A phenylalanine on the face of a helix lay at the centre of the site that this nanobody (VHH) covered on a PF08974 domain protein from Filifactor alocis. Around it were neighbouring strands and loops rich in glutamate. Every structure and outcome here was computed, not measured, with effects on binding inferred from models of the complex.

Target sequence: MGIIANYNYLSNKDLKELKTFYSEKNEAFKETEEVNSDVKISLDLDKMWDVLHFVLTGTSGSEPIKNNPLSEAILGVTFIEEVEEFLSYTEKVRIQDIVSALRHFDIETAMETFSMKECQIANLYPDIWNDKEETDEIKEELTDYFYKLKDFYQKILEVNGNVTITIC

Starting nanobody: QVQLQESGGGLVEAGGSLRLSCLGSGLISDFLILGWFRQAPGKEREFVASIANRKDYINYADSVKGRFTISRDNAKNTVYLQMSSLKPEDTAVYYCAGLTRRGELVWGQGTQVTVSS

This is the structural model for those sequences.
Amino acid sequence: MGIIANYNYLSNKDLKELKTFYSEKNEAFKETEEVNSDVKISLDLDKMWDVLHFVLTGTSGSEPIKNNPLSEAILGVTFIEEVEEFLSYTEKVRIQDIVSALRHFDIETAMETFSMKECQIANLYPDIWNDKEETDEIKEELTDYFYKLKDFYQKILEVNGNVTITIC
Amino acid sequence: QVQLQESGGGLVEAGGSLRLSCLGSGLISDFLILGWFRQAPGKEREFVASIANRKDYINYADSVKGRFTISRDNAKNTVYLQMSSLKPEDTAVYYCAGLTRRGELVWGQGTQVTVSS
Repeated sequence: MGIIANYNYLSNKDLKELKTFYSEKNEAFKETEEVNSDVKISLDLDKMWDVLHFVLTGTSGSEPIKNNPLSEAILGVTFIEEVEEFLSYTEKVRIQDIVSALRHFDIETAMETFSMKECQIANLYPDIWNDKEETDEIKEELTDYFYKLKDFYQKILEVNGNVTITIC
Repeated sequence: QVQLQESGGGLVEAGGSLRLSCLGSGLISDFLILGWFRQAPGKEREFVASIANRKDYINYADSVKGRFTISRDNAKNTVYLQMSSLKPEDTAVYYCAGLTRRGELVWGQGTQVTVSS
């Protein structure tokens, strides 16, 4: 129901396997050690991915901003176009930059200037921007999701992980 | 949690054929892409074939091209791997795998295929 953004930890092994879904070449190599832990780190931004991207970057999440770690936090770095649905991943080497950008972003100040009208003009998904009585609740929800997003990437950094993103 | 279950493995003579099936516990539309991997004794798991859910995208490893065919039957909620012209080097545990709409990689438990010479 609706278009929902999901973020998941991706191990190096999982990333390799994800890439091979779209490759004709057999990748045959041996890893000398397997990671035995079942690391599971996930985040569900529900329908709020578009407005959060707008709050972070000033533009709708319909257009990823290349080399912008705030945009990449929501939409990812590398896009897999072989599927119709939105699918992207971010490799571990970029995670520290994303964490740093999120740490420097002041969500409290951004919410002081948050405007339902601006969201409506930008045609953000979902179409909820007419209901002015919901403004304070939406701002509180966005603040909560921002902190969850920041916490998610911090956890990914701590385990030196990669990230998959689906918006569908 | 969506689960994948393989079936159809067994012992077959070289040159023979075998069809593997992969059944999802939920609708296969919960997957962006589904595929088959295999792991021979002493080797790393390797890609075999994949099929996208909503796009006519099918991919094969070079080693199986022309011999294996991946397909889907939405009415049966099943993805198939038709294997033909089997060789002893195709001996492996075959795994069904998929990437869900939630971005999770899901693996089946595997089915053994043994090709005798």

Numbering runs sequentially along each chain and follows no antibody scheme. In the starting model, that phenylalanine, the target's F21, was surrounded by the binder's I33, F37, F47, S50 and L105. CDR2 lay against the target's loops, while CDR3 hydrogen-bonded to its strands. All swaps were in the binder, and each candidate was built on the running best and compared with it.

## Candidate 1: L32N, R101F

L32 in CDR1 rested on the target's E85 and L87. R101 in CDR3 formed a salt bridge with the same E85, touched C168 and hydrogen-bonded through its backbone to T166. With both replaced, the candidate scored far below the starting design and was dropped.

The complex could not be modelled with confidence, so no new contacts could be read. Putting a polar amide on a hydrophobic patch and removing the charge beside a glutamate were both plausible causes.

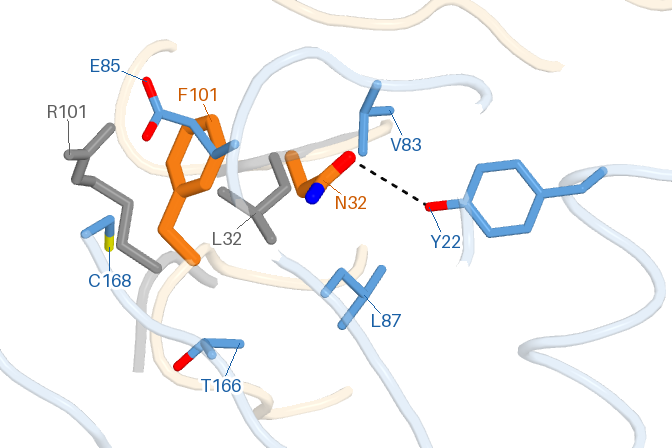
L32N and R101F near the target's E85, L87, T166 and C168, with old side chains gray, new ones orange and target residues blue. In every panel, a dashed line is a polar contact in that particular model; the text counts only contacts that most of the models share.

## Candidate 2: R102D, G103N

In CDR3, R102 lay against the target's N6 and made a backbone hydrogen bond to N8, while G103 made one to T164. Computed binding went down sharply, and the starting design stayed.

Again no reliable arrangement emerged. Aspartate may have suited this acidic target poorly, or the loop may have needed the small size and flexibility of glycine.

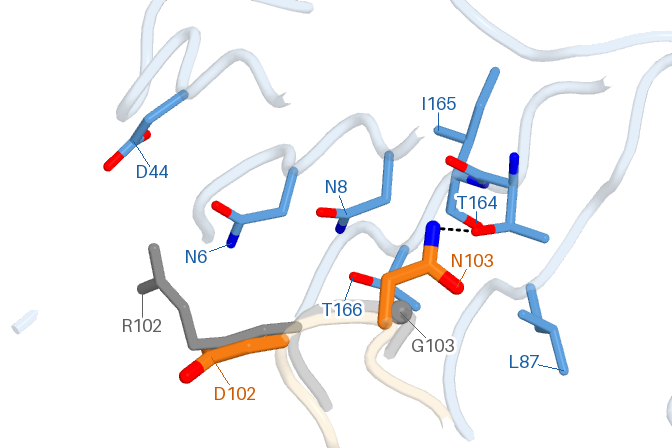
G103N and R102D beside the target's N6, N8, T164 and T166.

## Candidate 3: N59D, A97P, L99I, R102G

N59 in CDR2 hydrogen-bonded to the backbone of the target's F21 and S23. In CDR3, A97 grazed F21, L99 touched L18 and L87, and R102 lay on N6. Predicted binding was reduced, and the swaps were discarded.

D59 traded its hydrogen bonds for a salt bridge with the target's K25. P97 reached F21, I99 exchanged L87 for F21 and Y22, and G102 kept only the backbone bond to N8. The binder's S50 also lost its bond to F21, so weaker anchoring to the helix may have outweighed the new contacts.

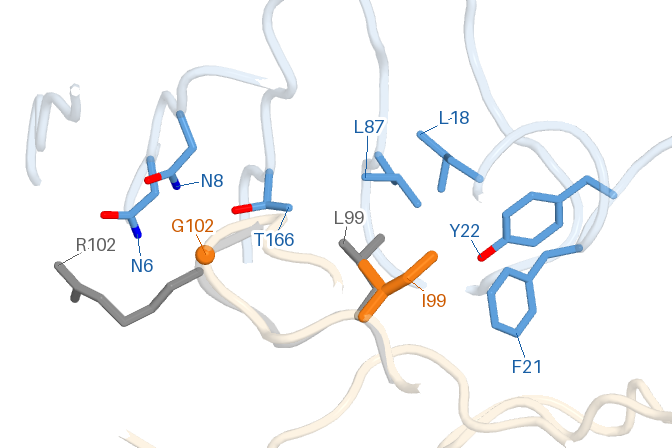
L99I and R102G with the target's N6, N8, L18, F21, Y22 and L87.

## Candidate 4: A52L, R101K, E104L, L105F

A52 in CDR2 only brushed the target's E82, as E104 in CDR3 did N8. R101 paired with the target's E85, and L105 sat on D14 and F21. This candidate scored above the starting design and became the running best.

L52 reached the target's F21, E82 and V83, and F105 spread along the helix over D14, E17, L18 and F21. K101 preserved the arginine's contacts, while L104 remained peripheral. The binder's R54 lost its salt bridge to E85, but N53 gained a bond to the backbone of E84. Fuller hydrophobic packing probably helped, though no swap could be credited alone.

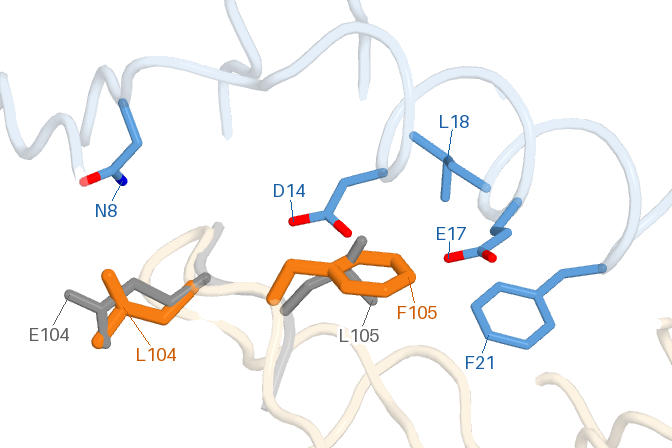
L105F and E104L beside the target's N8, D14, E17, L18 and F21.

## Candidate 5: R102L, F105L

R102 now held only its backbone bond to the target's N8, and F105 covered the helix from D14 to F21. Predicted binding was essentially unchanged, so the running best stood.

L102 added contact with the target's N6, while L105 gave up E17 and L18. A gain and a loss may have cancelled, or neither swap mattered much.

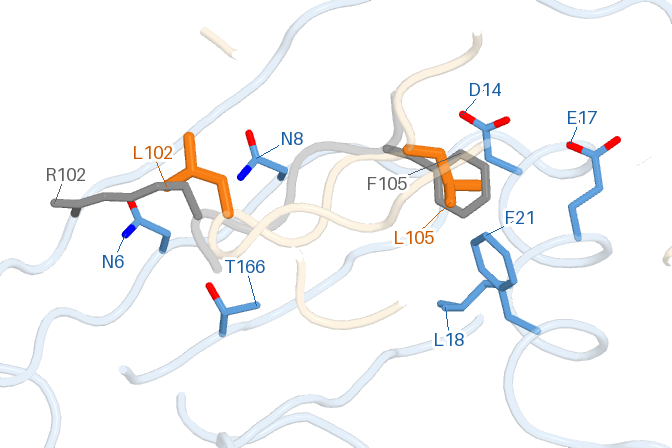
F105L and R102L with the target's N6, N8, D14, E17, L18 and F21.

## Candidate 6: L32F, L99F

L32 touched the target's V83, E85 and L87, and L99 touched L87 too. Computed binding went up, and both phenylalanines were carried forward.

F32 kept the leucine's contacts and extended to the target's T166 and C168. F99 spanned L18, L87 and T164, linking the helix to the strands. The rings seemed to fill a largely nonpolar surface that the leucines had only partly covered.

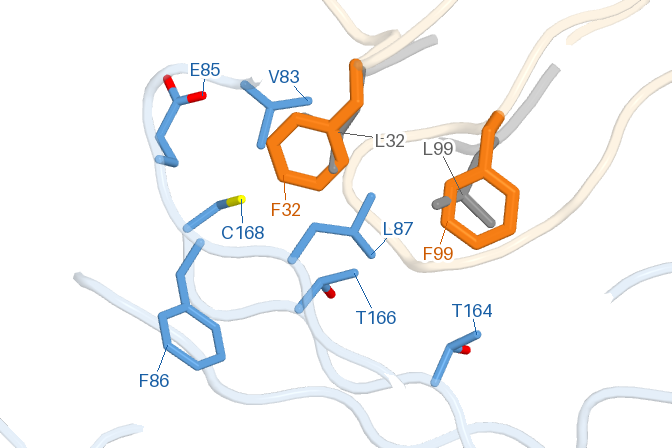
L32F and L99F near the target's V83, E85, L87, T164, T166 and C168.

## Candidate 7: F32L, L34I, N53H, N59I

In CDR1, F32 stretched from the target's V83 to C168, and L34 hardly met F21. In CDR2, N53 hydrogen-bonded to E85 and the backbone of E84, while N59 bonded to the backbone of Y22 and touched S23 and E24. The result scored far below the running best and was set aside.

L32 fell short of the target's T166 and C168, and I34 stayed marginal. H53 kept the bond to E85 but lost E84, and I59 touched Y22 and E24 without a hydrogen bond. Losing both packing and polar anchors likely explained the drop.

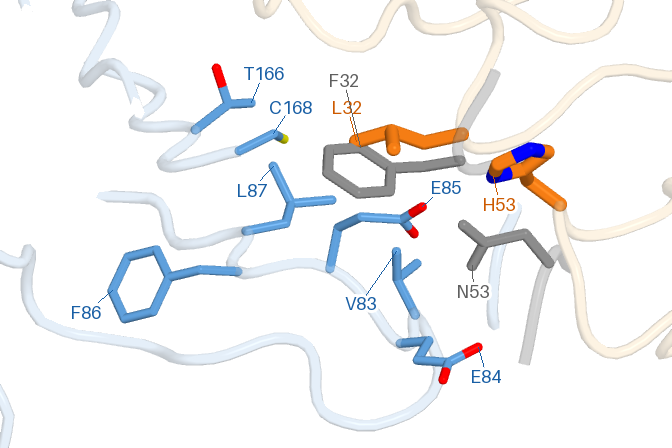
F32L and N53H with the target's V83, E84, E85, L87, T166 and C168.

## Candidate 8: F32Y, L104V

F32 covered the patch around the target's L87 and C168, while L104 just brushed N8. Predicted binding was reduced, and neither swap was kept.

Y32 gained a hydrogen bond to the backbone of the target's F86 but lost C168, and V104 made no lasting contact. The new bond may not have repaid the cost of burying a hydroxyl, although the valine could also have contributed.

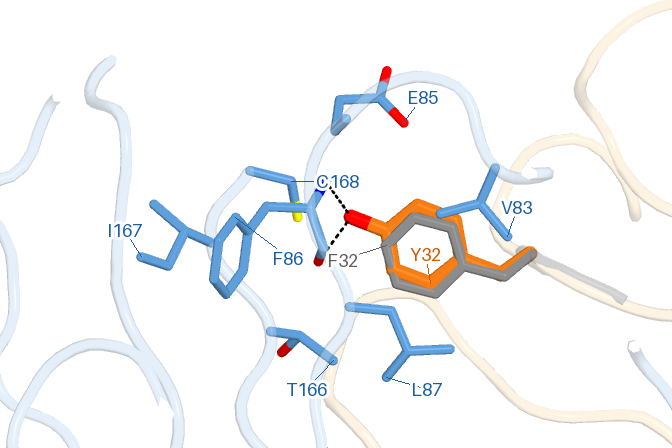
F32Y among the target's V83, E85, F86, L87, T166 and C168.

## Candidate 9: L52I, F99L, K101P, L104F

L52 rested on the target's Y22 and E82, and F99 on L18, L87 and T164. K101 paired with E85 and touched C168, while L104 was at the edge near N8. Computed binding went down a long way, leaving the running best in place.

I52 added the target's V83 and F104 settled on N8, but L99 retained only L87. P101 kept the backbone bond to T166 while losing the salt bridge and C168. The losses at 99 and 101 were the likeliest causes.

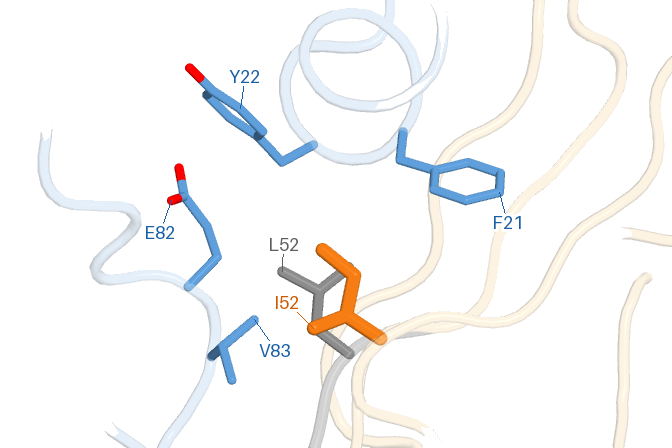
L52I beside the target's F21, Y22, E82 and V83.

## Candidate 10: G35D, N59R

G35, at the end of CDR1, made only glancing contact with the target's F21, and N59 bonded to the backbone of Y22. The pair scored well below the running best and was dropped.

D35 pressed against the target's F21, putting a charge beside a buried ring, which is usually costly. R59 lost the hydrogen bond and formed no salt bridge with nearby E24. The binder's S50 and A97 also let go of F21, suggesting a disturbed pocket.

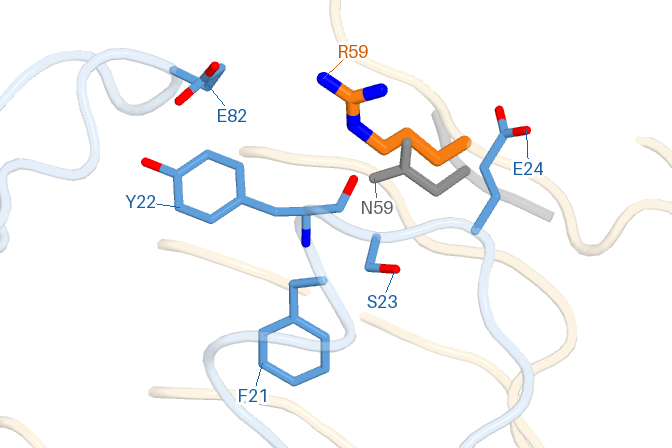
N59R near the target's F21, Y22, S23 and E24.

## Candidate 11: L34M, R102L

L34 scarcely touched the target's F21, and R102 contributed its backbone bond to N8. Predicted binding was improved, making this the running best.

M34 remained marginal, while L102 kept the bond and added the target's N6. Nearby, F99 reached F21, G103 regained its bond to T164 and L104 lay against N8. CDR3 appeared better seated, but R102L had brought no net gain in candidate 5, so its share was uncertain.

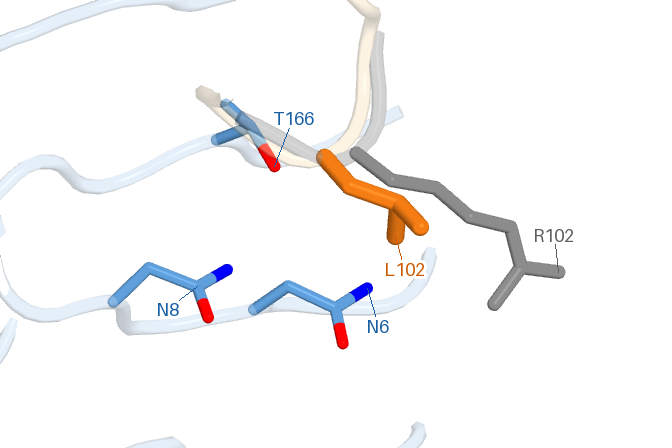
R102L with the target's N6, N8 and T166.

## Candidate 12: K101R, G103L

K101 engaged the target's E85, T166 and C168, and G103 bonded to T164. Computed binding went down steeply, and the swaps were discarded.

L103 pushed against the target's Y7, N8 and T164 to T166, and its backbone bond moved to N8. R101 kept the salt bridge but lost T166 and C168. Since arginine had made those contacts in the starting design, the bulky leucine had probably displaced the loop.

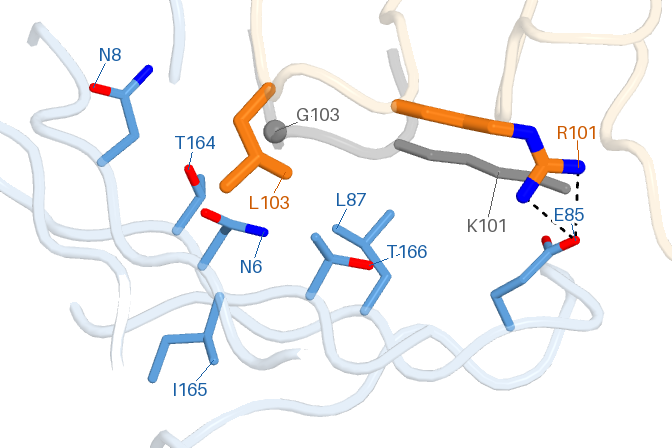
G103L and K101R near the target's N8, E85, T164, I165 and T166.

## Candidate 13: I28L, I58T

Neither I28 in CDR1 nor I58 in CDR2 had a stable contact with the target. The candidate scored about level with the running best and was not adopted.

The new side chains also stayed clear of the target, which probably explained the tie despite small shifts elsewhere.

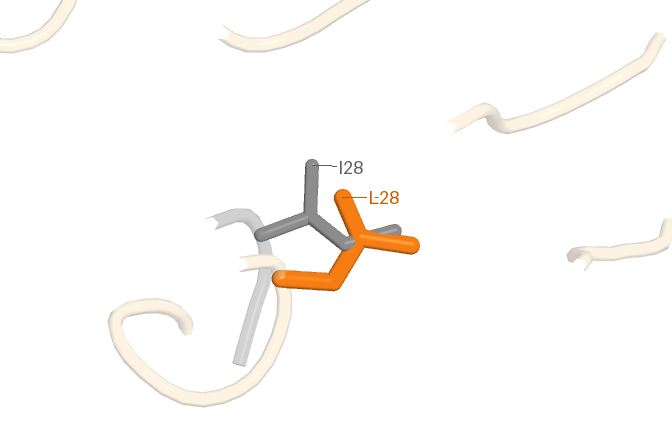
I28L, with no target residue near enough to draw.

## Candidate 14: F32L, M34L

F32 reached across the target's L87 to T166 and C168, while M34 only skimmed F21. Restoring both original leucines reduced predicted binding, so the running best stayed.

L32 again lost the target's T166 and C168, whereas L34 looked much like the methionine. This pointed to the missing ring, though an indirect role for M34 remained possible.

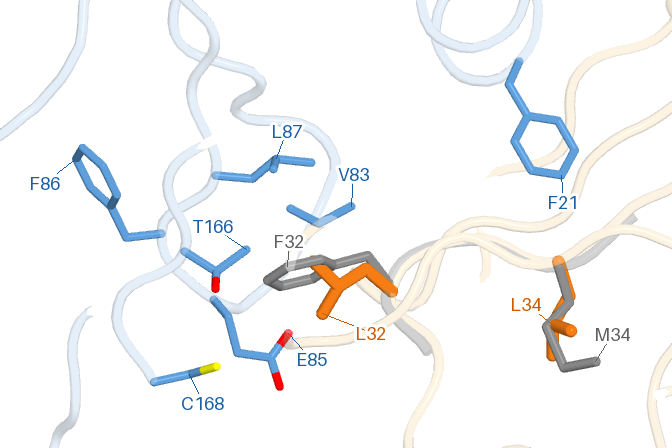
F32L and M34L with the target's F21, V83, E85, L87, T166 and C168.

## Candidate 15: I33M, L52Y, N59F, L102T

I33 in CDR1 lay on the target's F21 and Y22, and L52 on Y22 and E82. N59 bonded to the backbone of Y22, and L102 touched N6. The candidate scored far below the running best and was not kept.

M33 shifted from the target's Y22 toward L18 and L87, while Y52 added no new partner. F59 lost the hydrogen bond, and T102 lost N6. The binder's A97 and F99 both left F21, so the central pocket may have been distorted.

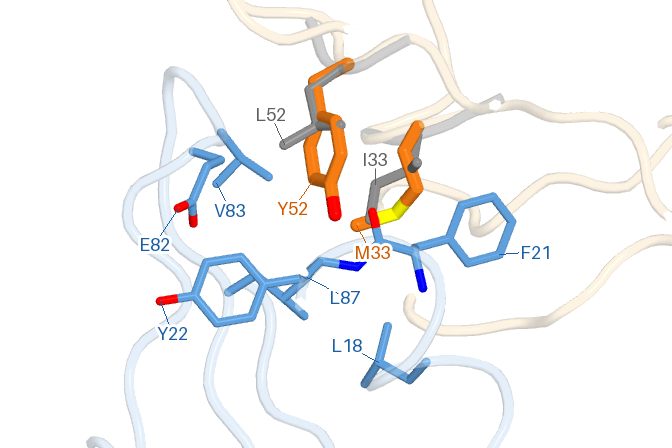
I33M and L52Y among the target's L18, F21, Y22, E82, V83 and L87.

## The overall best and what the predictions favored

Candidate 11 was the overall best, carrying L32F, L34M, A52L, L99F, R101K, R102L, E104L and L105F. It scored far above the starting design, and its interface was predicted with confidence.

Final nanobody: QVQLQESGGGLVEAGGSLRLSCLGSGLISDFFIMGWFRQAPGKEREFVASILNRKDYINYADSVKGRFTISRDNAKNTVYLQMSSLKPEDTAVYYCAGFTKLGLFVWGQGTQVTVSS

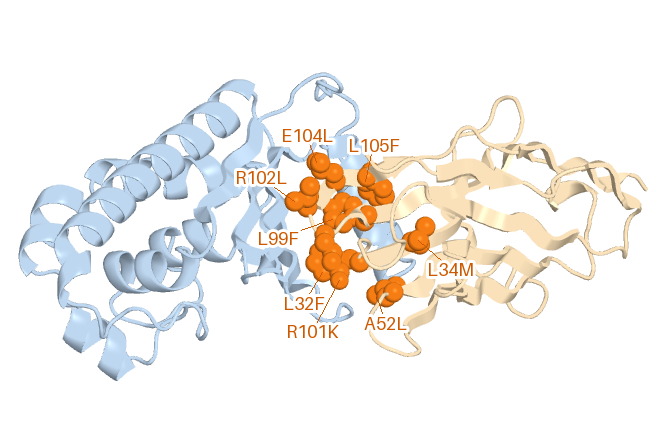
The whole final complex, with the target pale blue, the binder pale orange and side chains that differ from the start as orange spheres.

The predictions favored a largely hydrophobic pocket around the target's F21, formed by the binder's I33, F37, F47, A97, F99 and F105, with S50 bonding to its backbone. Phenylalanine at binder positions 32 and 99 suited the surface around the target's L87. Leucine fitted at 52 and 102, and 105 appeared to accept leucine or phenylalanine.

Positive side chains met the target's glutamates: lysine or arginine at 101 with E85, and the unvaried framework residues R45 and K65 with E17 and E24. The favored designs also kept N53 and N59 for hydrogen bonds to the target's backbone, and G103 where CDR3 ran close to the strands.

Because swaps always came in groups, the warnings were inferences. The predictions argued against a smaller or more polar residue at 32, a charge at 35 beside the target's F21, loss of the positive charge at 101, any of the tested replacements for N59, and added bulk at 103.